# Side chain by side chain: a minibinder for a minor tail protein

The starting design is a 74-residue minibinder whose two helices lie along a helical stretch of its target, a minor tail protein.

Target sequence: MTPELIQAIGGAFGVGLAGWQALTSRKVRDLETRLQAVEKERNEFRTKLRAAVRHIREWMGWATHHVPGTPAPALPDELLDEV

Starting design: SKLEREAAEDKANLALLQTEVKNHKVVYKKYKASGKNEFAAQAKSFIKTYQSAIVTQKRIIKKAEDKIEDEANL

Co-folded model of the target and the binder:
């Protein structure tokens, strides 16, 4: 089999298949990117949720046993952008 | 699966938030009835925080369901 024939066969099969695989790979990569964005937003929300629940529980405990001169629990860093 | 586990945790967190709203409404009423208006105002602010978190959690659940549907349509 001559080198020119080998290149022609590889080119014909490679060009069409490679183009289809590239488009399919872009669709999959785009979907993975969007799924990762949802996962990132979910994880950030869960971090803030845990911090908020903890802070609110600490504040309610402090309020229930309030002693004059005792400072309220400090706002956790995770919640600074919520005020 | 990971997808099922994450969806279950999202829904559990939504239920937790709804319970926290219910519980803090009781706390608000107790402080209000006791004349502790500053503590009642703070409890009301916490209720609003939880209600905003409920909206956000529902949005995340919706986005996750939409992305799962998009994946199924590939």
């Amino acid at each position: 089999m001559t080198p020119e024939l080998i290149q022609a066969i590889g080119g014909a099969f490679g060009v069409g298949l490679a183009g289809w695989q590239a488009l399919t790979s872009r669709k999959v990569r785009d979907l993975e990117t969007r799924l990762q964005a949802v996962e990132k937003e979910r994880n950030e929300f869960r971090t803030k949720l845990r911090a908020a629940v903890r802070h609110i529980r600490e504040w309610m405990g402090w309020a229930t046993h309030h002693v004059p001169g005792t400072p309220a629990p400090a706002l956790p860093d995770e919640l600074l952008d919520e005020v | 699966s990971k997808l099922e586990r994450e969806a279950a945790e999202d829904k559990a967190n939504l239920a937790l938030l709804q319970t926290e709203v219910k519980n803090h409404k009781v706390v608000y009423k107790k402080y209000k009835a006791s004349g502790k208006n500053e503590f009642a105002a703070q409890a009301k602010s916490f209720i609003k925080t939880y209600q905003s978190a409920i909206v956000t959690q529902k949005r995340i659940i919706k986005k996750a369901e939409d992305k799962i549907e998009d994946e199924a349509n590939l």

At one end of the interface, the binder's Phe39 and Phe46 settle onto a hydrophobic patch around target Ile56, Trp59 and Met60. Near the middle, its second helix covers target Phe45, with salt bridges to target Glu41, Arg42 and Arg46 nearby. At the far end, its C-terminal stretch reaches target Leu31 and Leu35.

All structures and outcomes here are computed, not measured, so real binding may differ. Each candidate makes one or two substitutions in the best design so far and is compared with it.

## 1. Q42W

Q: Binder Gln42, in the second helix, rests against target Trp59. What is the expected effect of Q42W on binding?

A: It is expected to diminish binding greatly, and the candidate is set aside. The binder can no longer be placed reliably on the target. A second bulky indole ring may simply not fit beside Trp59.

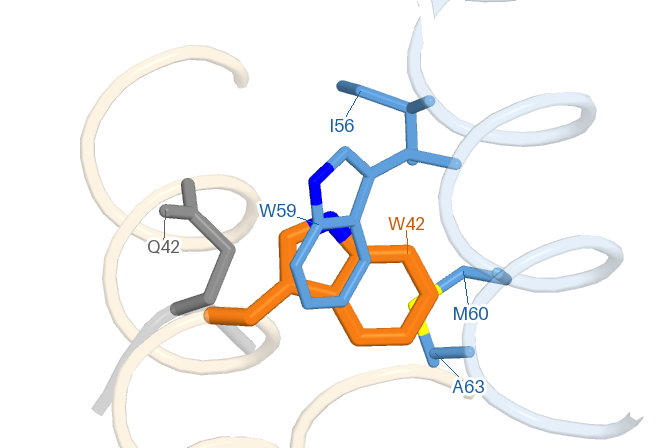
Q42W laid onto the earlier pose near target Trp59 and Met60, with the old side chain gray, the new one orange and target residues blue. Only one of the repeated predictions is pictured each time, with dashes for its possible hydrogen bonds; a bond that most other predictions lack is treated as absent in the text.

## 2. Y50W and E71V

Q: In the second helix, binder Tyr50 touches target Ile56, and binder Glu71 touches target Leu31. Does pairing Y50W with E71V weaken or strengthen binding?

A: Neither; predicted binding is steady, and the pair is not kept. The tryptophan spreads across target Leu49, Ala52, Val53 and Ile56, while the valine only grazes target Leu35. Either the broader contact adds little, or the two substitutions offset each other.

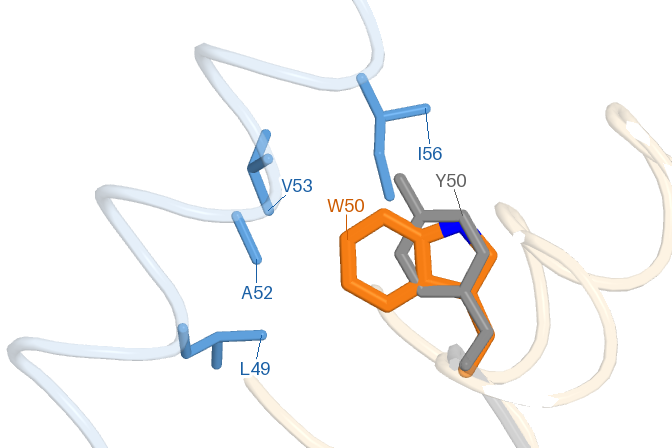
Y50W with target Leu49, Ala52, Val53 and Ile56.

## 3. K63L

Q: Binder Lys63, in the second helix, forms a salt bridge with target Glu41. Does K63L hurt binding?

A: Yes, it hurts predicted binding, so lysine stays. Leucine makes only glancing contact with target Val38 and Glu41, probably too little to repay the loss of a charge pair.

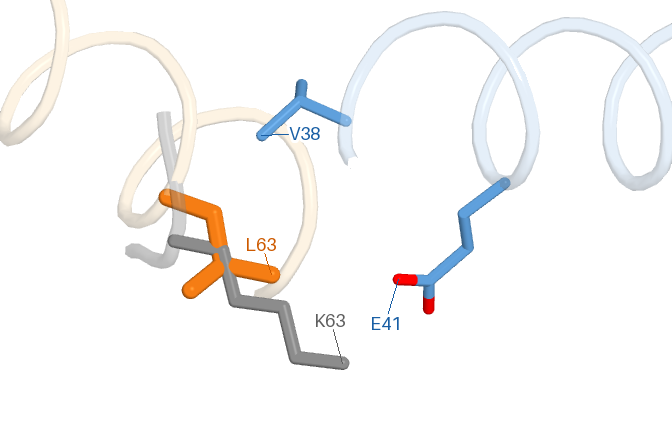
K63L with target Val38 and Glu41.

## 4. T19K and Y31L

Q: In the first helix, binder Thr19 has no lasting contact with the target, while binder Tyr31 leans on target Met60. What should we expect from T19K with Y31L?

A: Essentially no effect on modelled binding, and neither is carried forward. The lysine finds no regular partner, and the leucine just brushes target Ala63. The tyrosine ring appears dispensable, at least in this pairing.

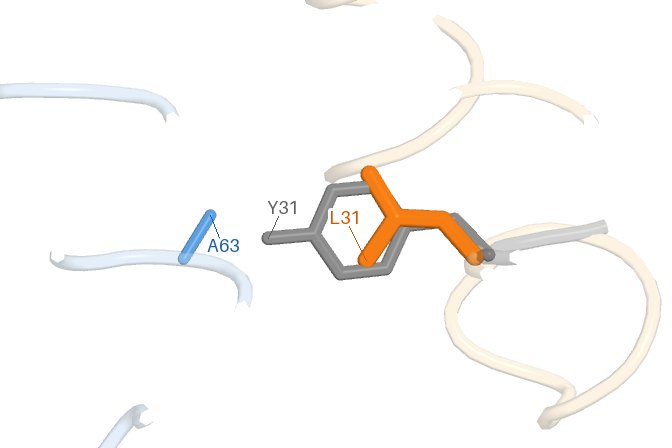
Y31L near target Ala63, with the old binder laid onto the new pose.

## 5. Q42K and I60Q

Q: Binder Gln42 meets target Trp59, and farther along the second helix, Ile60 nestles among target Glu41, Arg42 and Phe45. Do Q42K and I60Q weaken or strengthen binding?

A: Neither, by prediction, so the best design so far stands. The lysine still lies against Trp59. The new glutamine keeps contact with Phe45 and hydrogen bonds to the backbone of Glu41, which may make up for lost hydrophobic packing. Nearby charges also rearrange: binder Glu6 and Glu9 gain salt bridges to target Arg42, while Glu6 leaves target Arg46 and approaches the like-charged target Glu39.

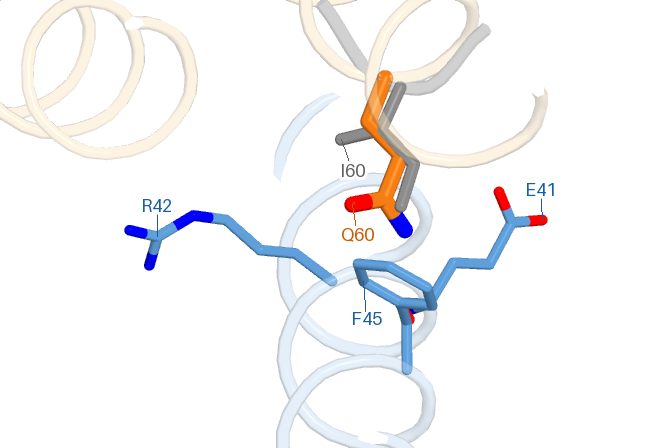
I60Q with target Glu41, Arg42 and Phe45.

## 6. Q42M and I60N

Q: Again, binder Gln42 sits on target Trp59, and binder Ile60 on target Glu41, Arg42 and Phe45. Does Q42M with I60N hurt binding?

A: Yes, predicted binding suffers badly, and the pair is dropped. No dependable bound arrangement emerges. Asparagine is one carbon shorter than glutamine, so it may offer neither that residue's hydrogen bond nor isoleucine's packing, though the methionine could also be responsible.

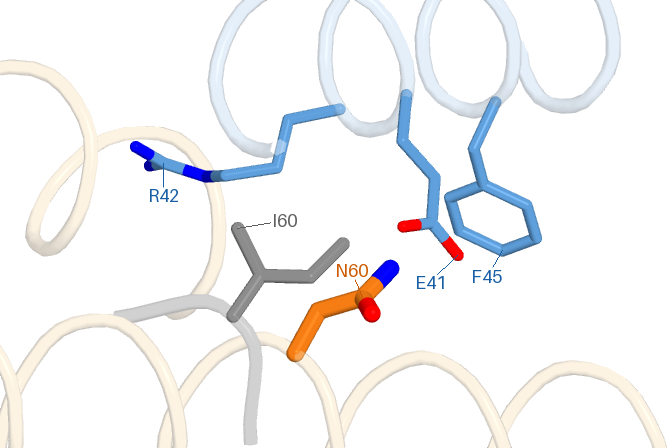
I60N with target Glu41, Arg42 and Phe45.

## 7. E20R

Q: Binder Glu20, in the first helix, makes a salt bridge to target Arg57. How is E20R expected to affect binding?

A: It is expected to diminish binding sharply, so glutamate stays. The binder's position becomes uncertain. A likely cause is the charge reversal, which would put two positive side chains where an attractive pair had been.

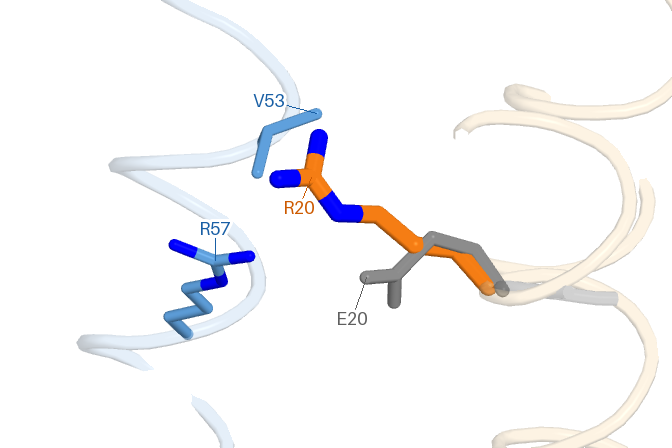
E20R laid onto the earlier pose, with target Val53 and Arg57.

## 8. E9A

Q: Binder Glu9, in the first helix, lies against target Arg46 and forms a salt bridge with it. Does E9A weaken or strengthen binding?

A: It strengthens predicted binding by a large margin, and this candidate becomes the best design so far. Alanine hardly reaches Arg46. Binder Glu6 also loses a backbone hydrogen bond with that arginine, and binder Asn13 loses touch with target Leu49.

These losses do not explain the gain. One possibility is that binder Glu6 and Asp10 already satisfy Arg46, so alanine, a good helix former, steadies the helix and thins a crowd of negative charges.

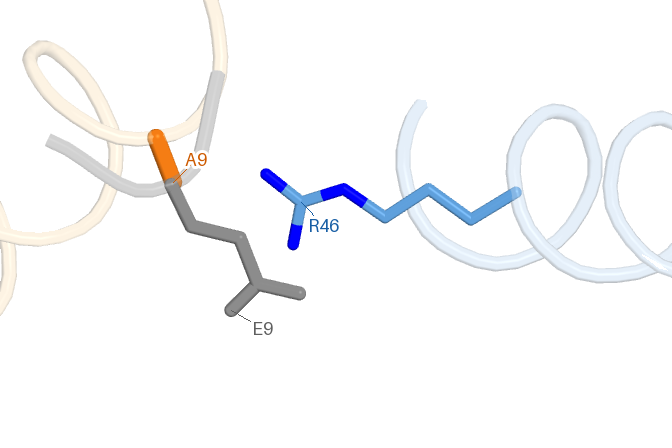
E9A with target Arg46.

## 9. F39I and Q57F

Q: In the second helix, binder Phe39 contacts target Trp59, Trp62 and Ala63, while binder Gln57 lies against target Phe45. Do F39I and Q57F hurt binding?

A: Yes, modelled binding falls steeply, and both are discarded. The complex is too uncertain for its contacts to be read. Losing an aromatic ring beside the target's tryptophans could be costly, but this candidate cannot separate that from the added bulk at binder position 57.

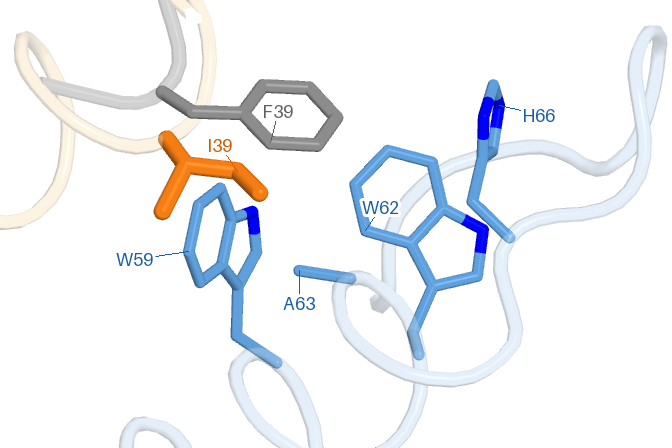
F39I laid onto the earlier pose, with target Trp59, Trp62, Ala63 and His66.

## 10. L16W and A43V

Q: Neither Leu16 in the binder's first helix nor Ala43 in its second consistently touches the target. What is the expected effect of L16W with A43V?

A: They are expected to enhance binding, and both join E9A in the best design so far. The tryptophan reaches target Val53, and the valine fits against target Trp59 and Met60. Binder His24 also picks up contact with Met60. The larger side chains plausibly fill gaps over hydrophobic surface, though neither can be credited alone.

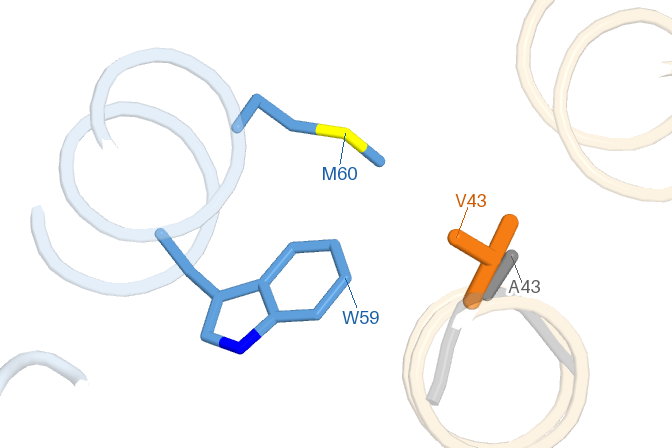
A43V with target Trp59 and Met60.

## 11. F46M

Q: Binder Phe46, in the second helix, presses against target His55, Ile56 and Trp59. Does F46M weaken or strengthen binding?

A: It greatly weakens predicted binding and is not kept. The binder has no well-defined placement. Methionine is hydrophobic too, but its slim, flexible chain may support this patch less well than a stiffer side chain does.

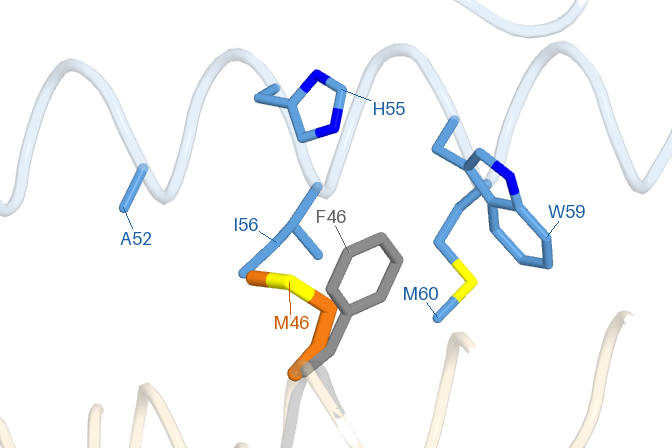
F46M laid onto the earlier pose, with target His55, Ile56, Trp59 and Met60.

## 12. D70Y and L74V

Q: Binder Asp70, late in the second helix, forms a salt bridge with target Arg34, and the binder's terminal Leu74 touches target Lys27 and Leu31. Do D70Y and L74V hurt binding?

A: No, computed binding is essentially unchanged, and the pair is left behind. Neither new side chain holds a contact, although binder Lys67 gains one with target Leu31. The original contacts at this tip seem to matter little.

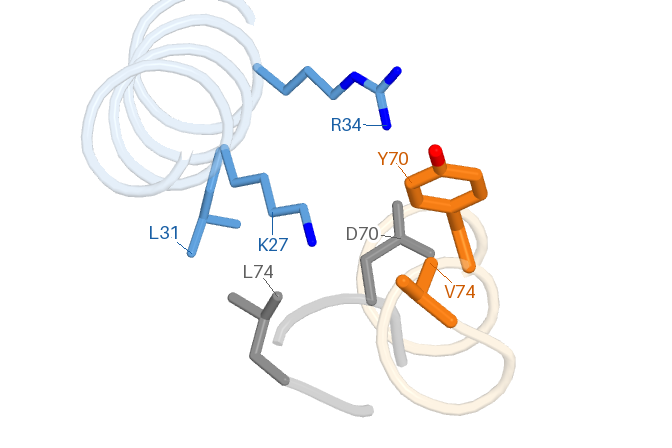
D70Y and L74V with target Lys27, Leu31 and Arg34.

## 13. D70V

Q: Binder Asp70 still pairs with target Arg34. What should D70V alone do to binding?

A: It is expected to have no real effect, so aspartate remains. Valine gives up the salt bridge and touches target Leu31 instead, apparently an even trade.

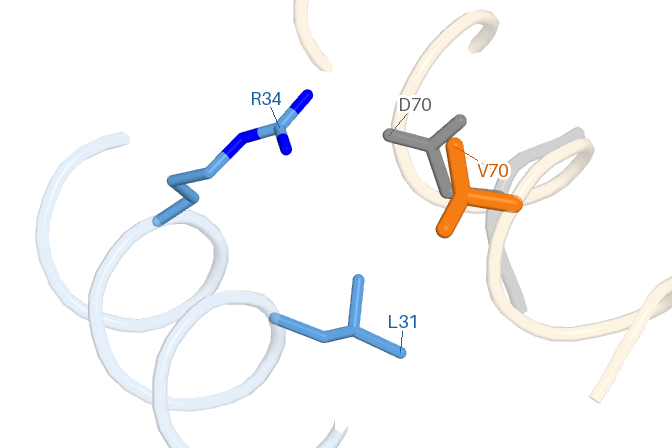
D70V with target Leu31 and Arg34.

## 14. Q57F

Q: Binder Gln57 lies against target Phe45. Does Q57F on its own weaken or strengthen binding?

A: It severely weakens modelled binding, and glutamine stays. The new ring touches target Phe45 and Leu49, while binder Tyr31 loses contact with target Trp59. The local contacts do not explain the drop, but the bulk may shift how the helices sit. This substitution could also account for candidate 9, leaving the effect of F39I unknown.

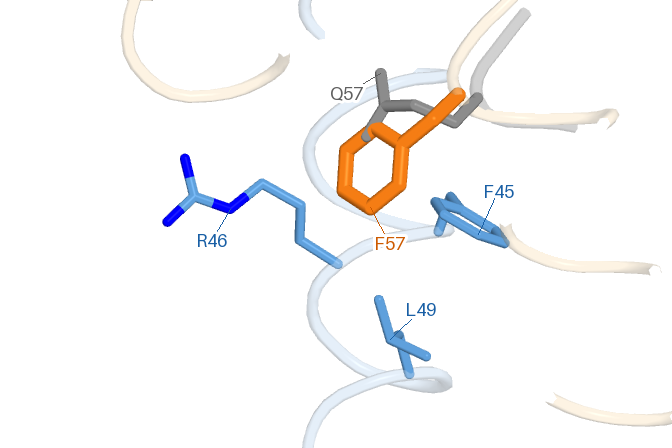
Q57F with target Phe45, Arg46 and Leu49.

## 15. K67L

Q: Binder Lys67, in the second helix, touches target Arg34, Leu35 and Val38, with its positive charge close to the arginine's. Does K67L hurt binding?

A: No, it is predicted to help, and it enters the best design so far. Leucine keeps those neighbours and adds target Leu31. Binder Lys63 gains contact with Val38, while binder Leu3 leaves Leu35. The benefit probably comes from removing repulsion and matching a hydrophobic surface. Compare K63L, where the same exchange removes an attraction.

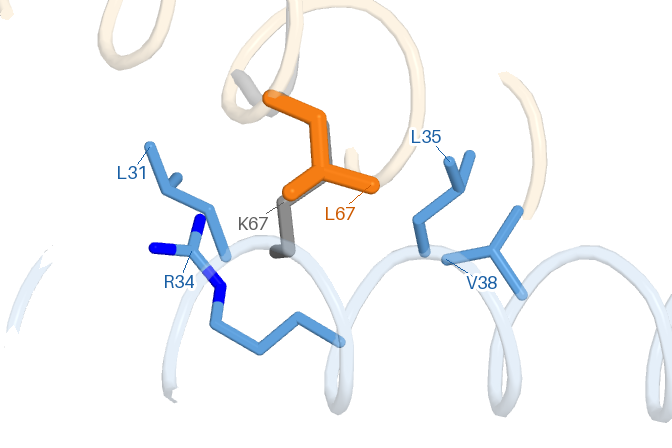
K67L with target Leu31, Arg34, Leu35 and Val38.

## 16. K2T and F46I

Q: Binder Lys2, early in the first helix, forms a salt bridge with target Glu39, and binder Phe46 contacts target His55, Ile56, Trp59 and Met60. What is the expected effect of K2T with F46I?

A: Binding is expected to stay about the same, and neither is adopted. Threonine has no stable partner, while isoleucine retains Ile56 and Trp59. Binder His24 loses contact with Ile56 and Met60, and binder Tyr31 with Trp59. Set beside F46M, this suggests that a branched hydrophobic residue can stand in for the ring where a flexible one cannot, although K2T clouds the comparison.

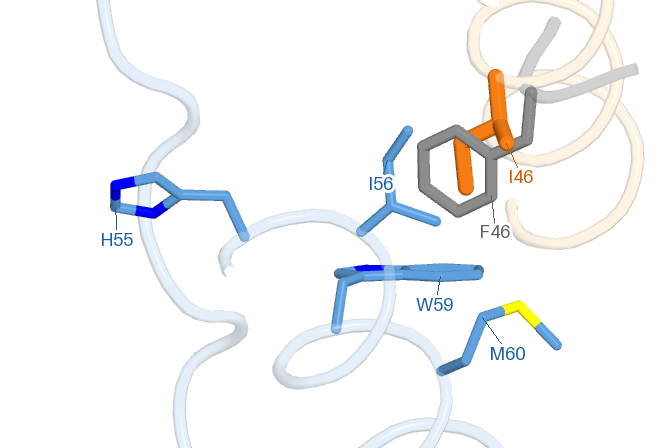
F46I with target His55, Ile56, Trp59 and Met60.

## What this target wants from a binder

The best design overall is candidate 15, which carries E9A, L16W, A43V and K67L. Its interface is modelled with confidence, and its predicted binding is far better than the starting design's.

Final design: SKLEREAAADKANLAWLQTEVKNHKVVYKKYKASGKNEFAAQVKSFIKTYQSAIVTQKRIIKKAEDLIEDEANL

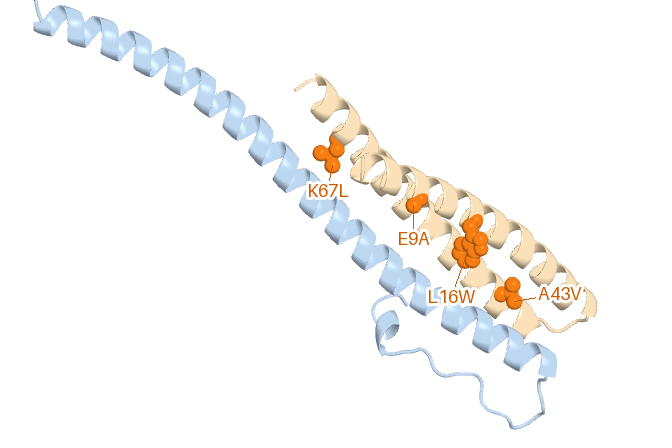
The whole final complex, with the target pale blue, the binder pale orange and the side chains that differ from the start as orange spheres.

The predictions favor hydrophobic cover from target Val53 to Ala63, supplied by binder Trp16, Phe39, Val43 and Phe46. Shape matters here: binder position 46 appears to accept isoleucine but not methionine, and position 42 accepts glutamine or lysine but not tryptophan. Over target Phe45, they favor binder Gln57 over phenylalanine, and Ile60 or possibly glutamine beside it. Against target Leu31, Leu35 and Val38, they prefer leucine at binder position 67.

Charge has to be judged site by site. The predictions favor keeping binder Lys63 opposite target Glu41 and avoiding positive side chains at binder positions 20 and 67, near target Arg57 and Arg34. With binder Glu6 and Asp10 already facing target Arg42 and Arg46, they strongly prefer alanine to another glutamate at position 9. The binder's tip, from position 70 onward, looks tolerant of change. Throughout, extra bulk or an extra contact is no guarantee of better predicted binding.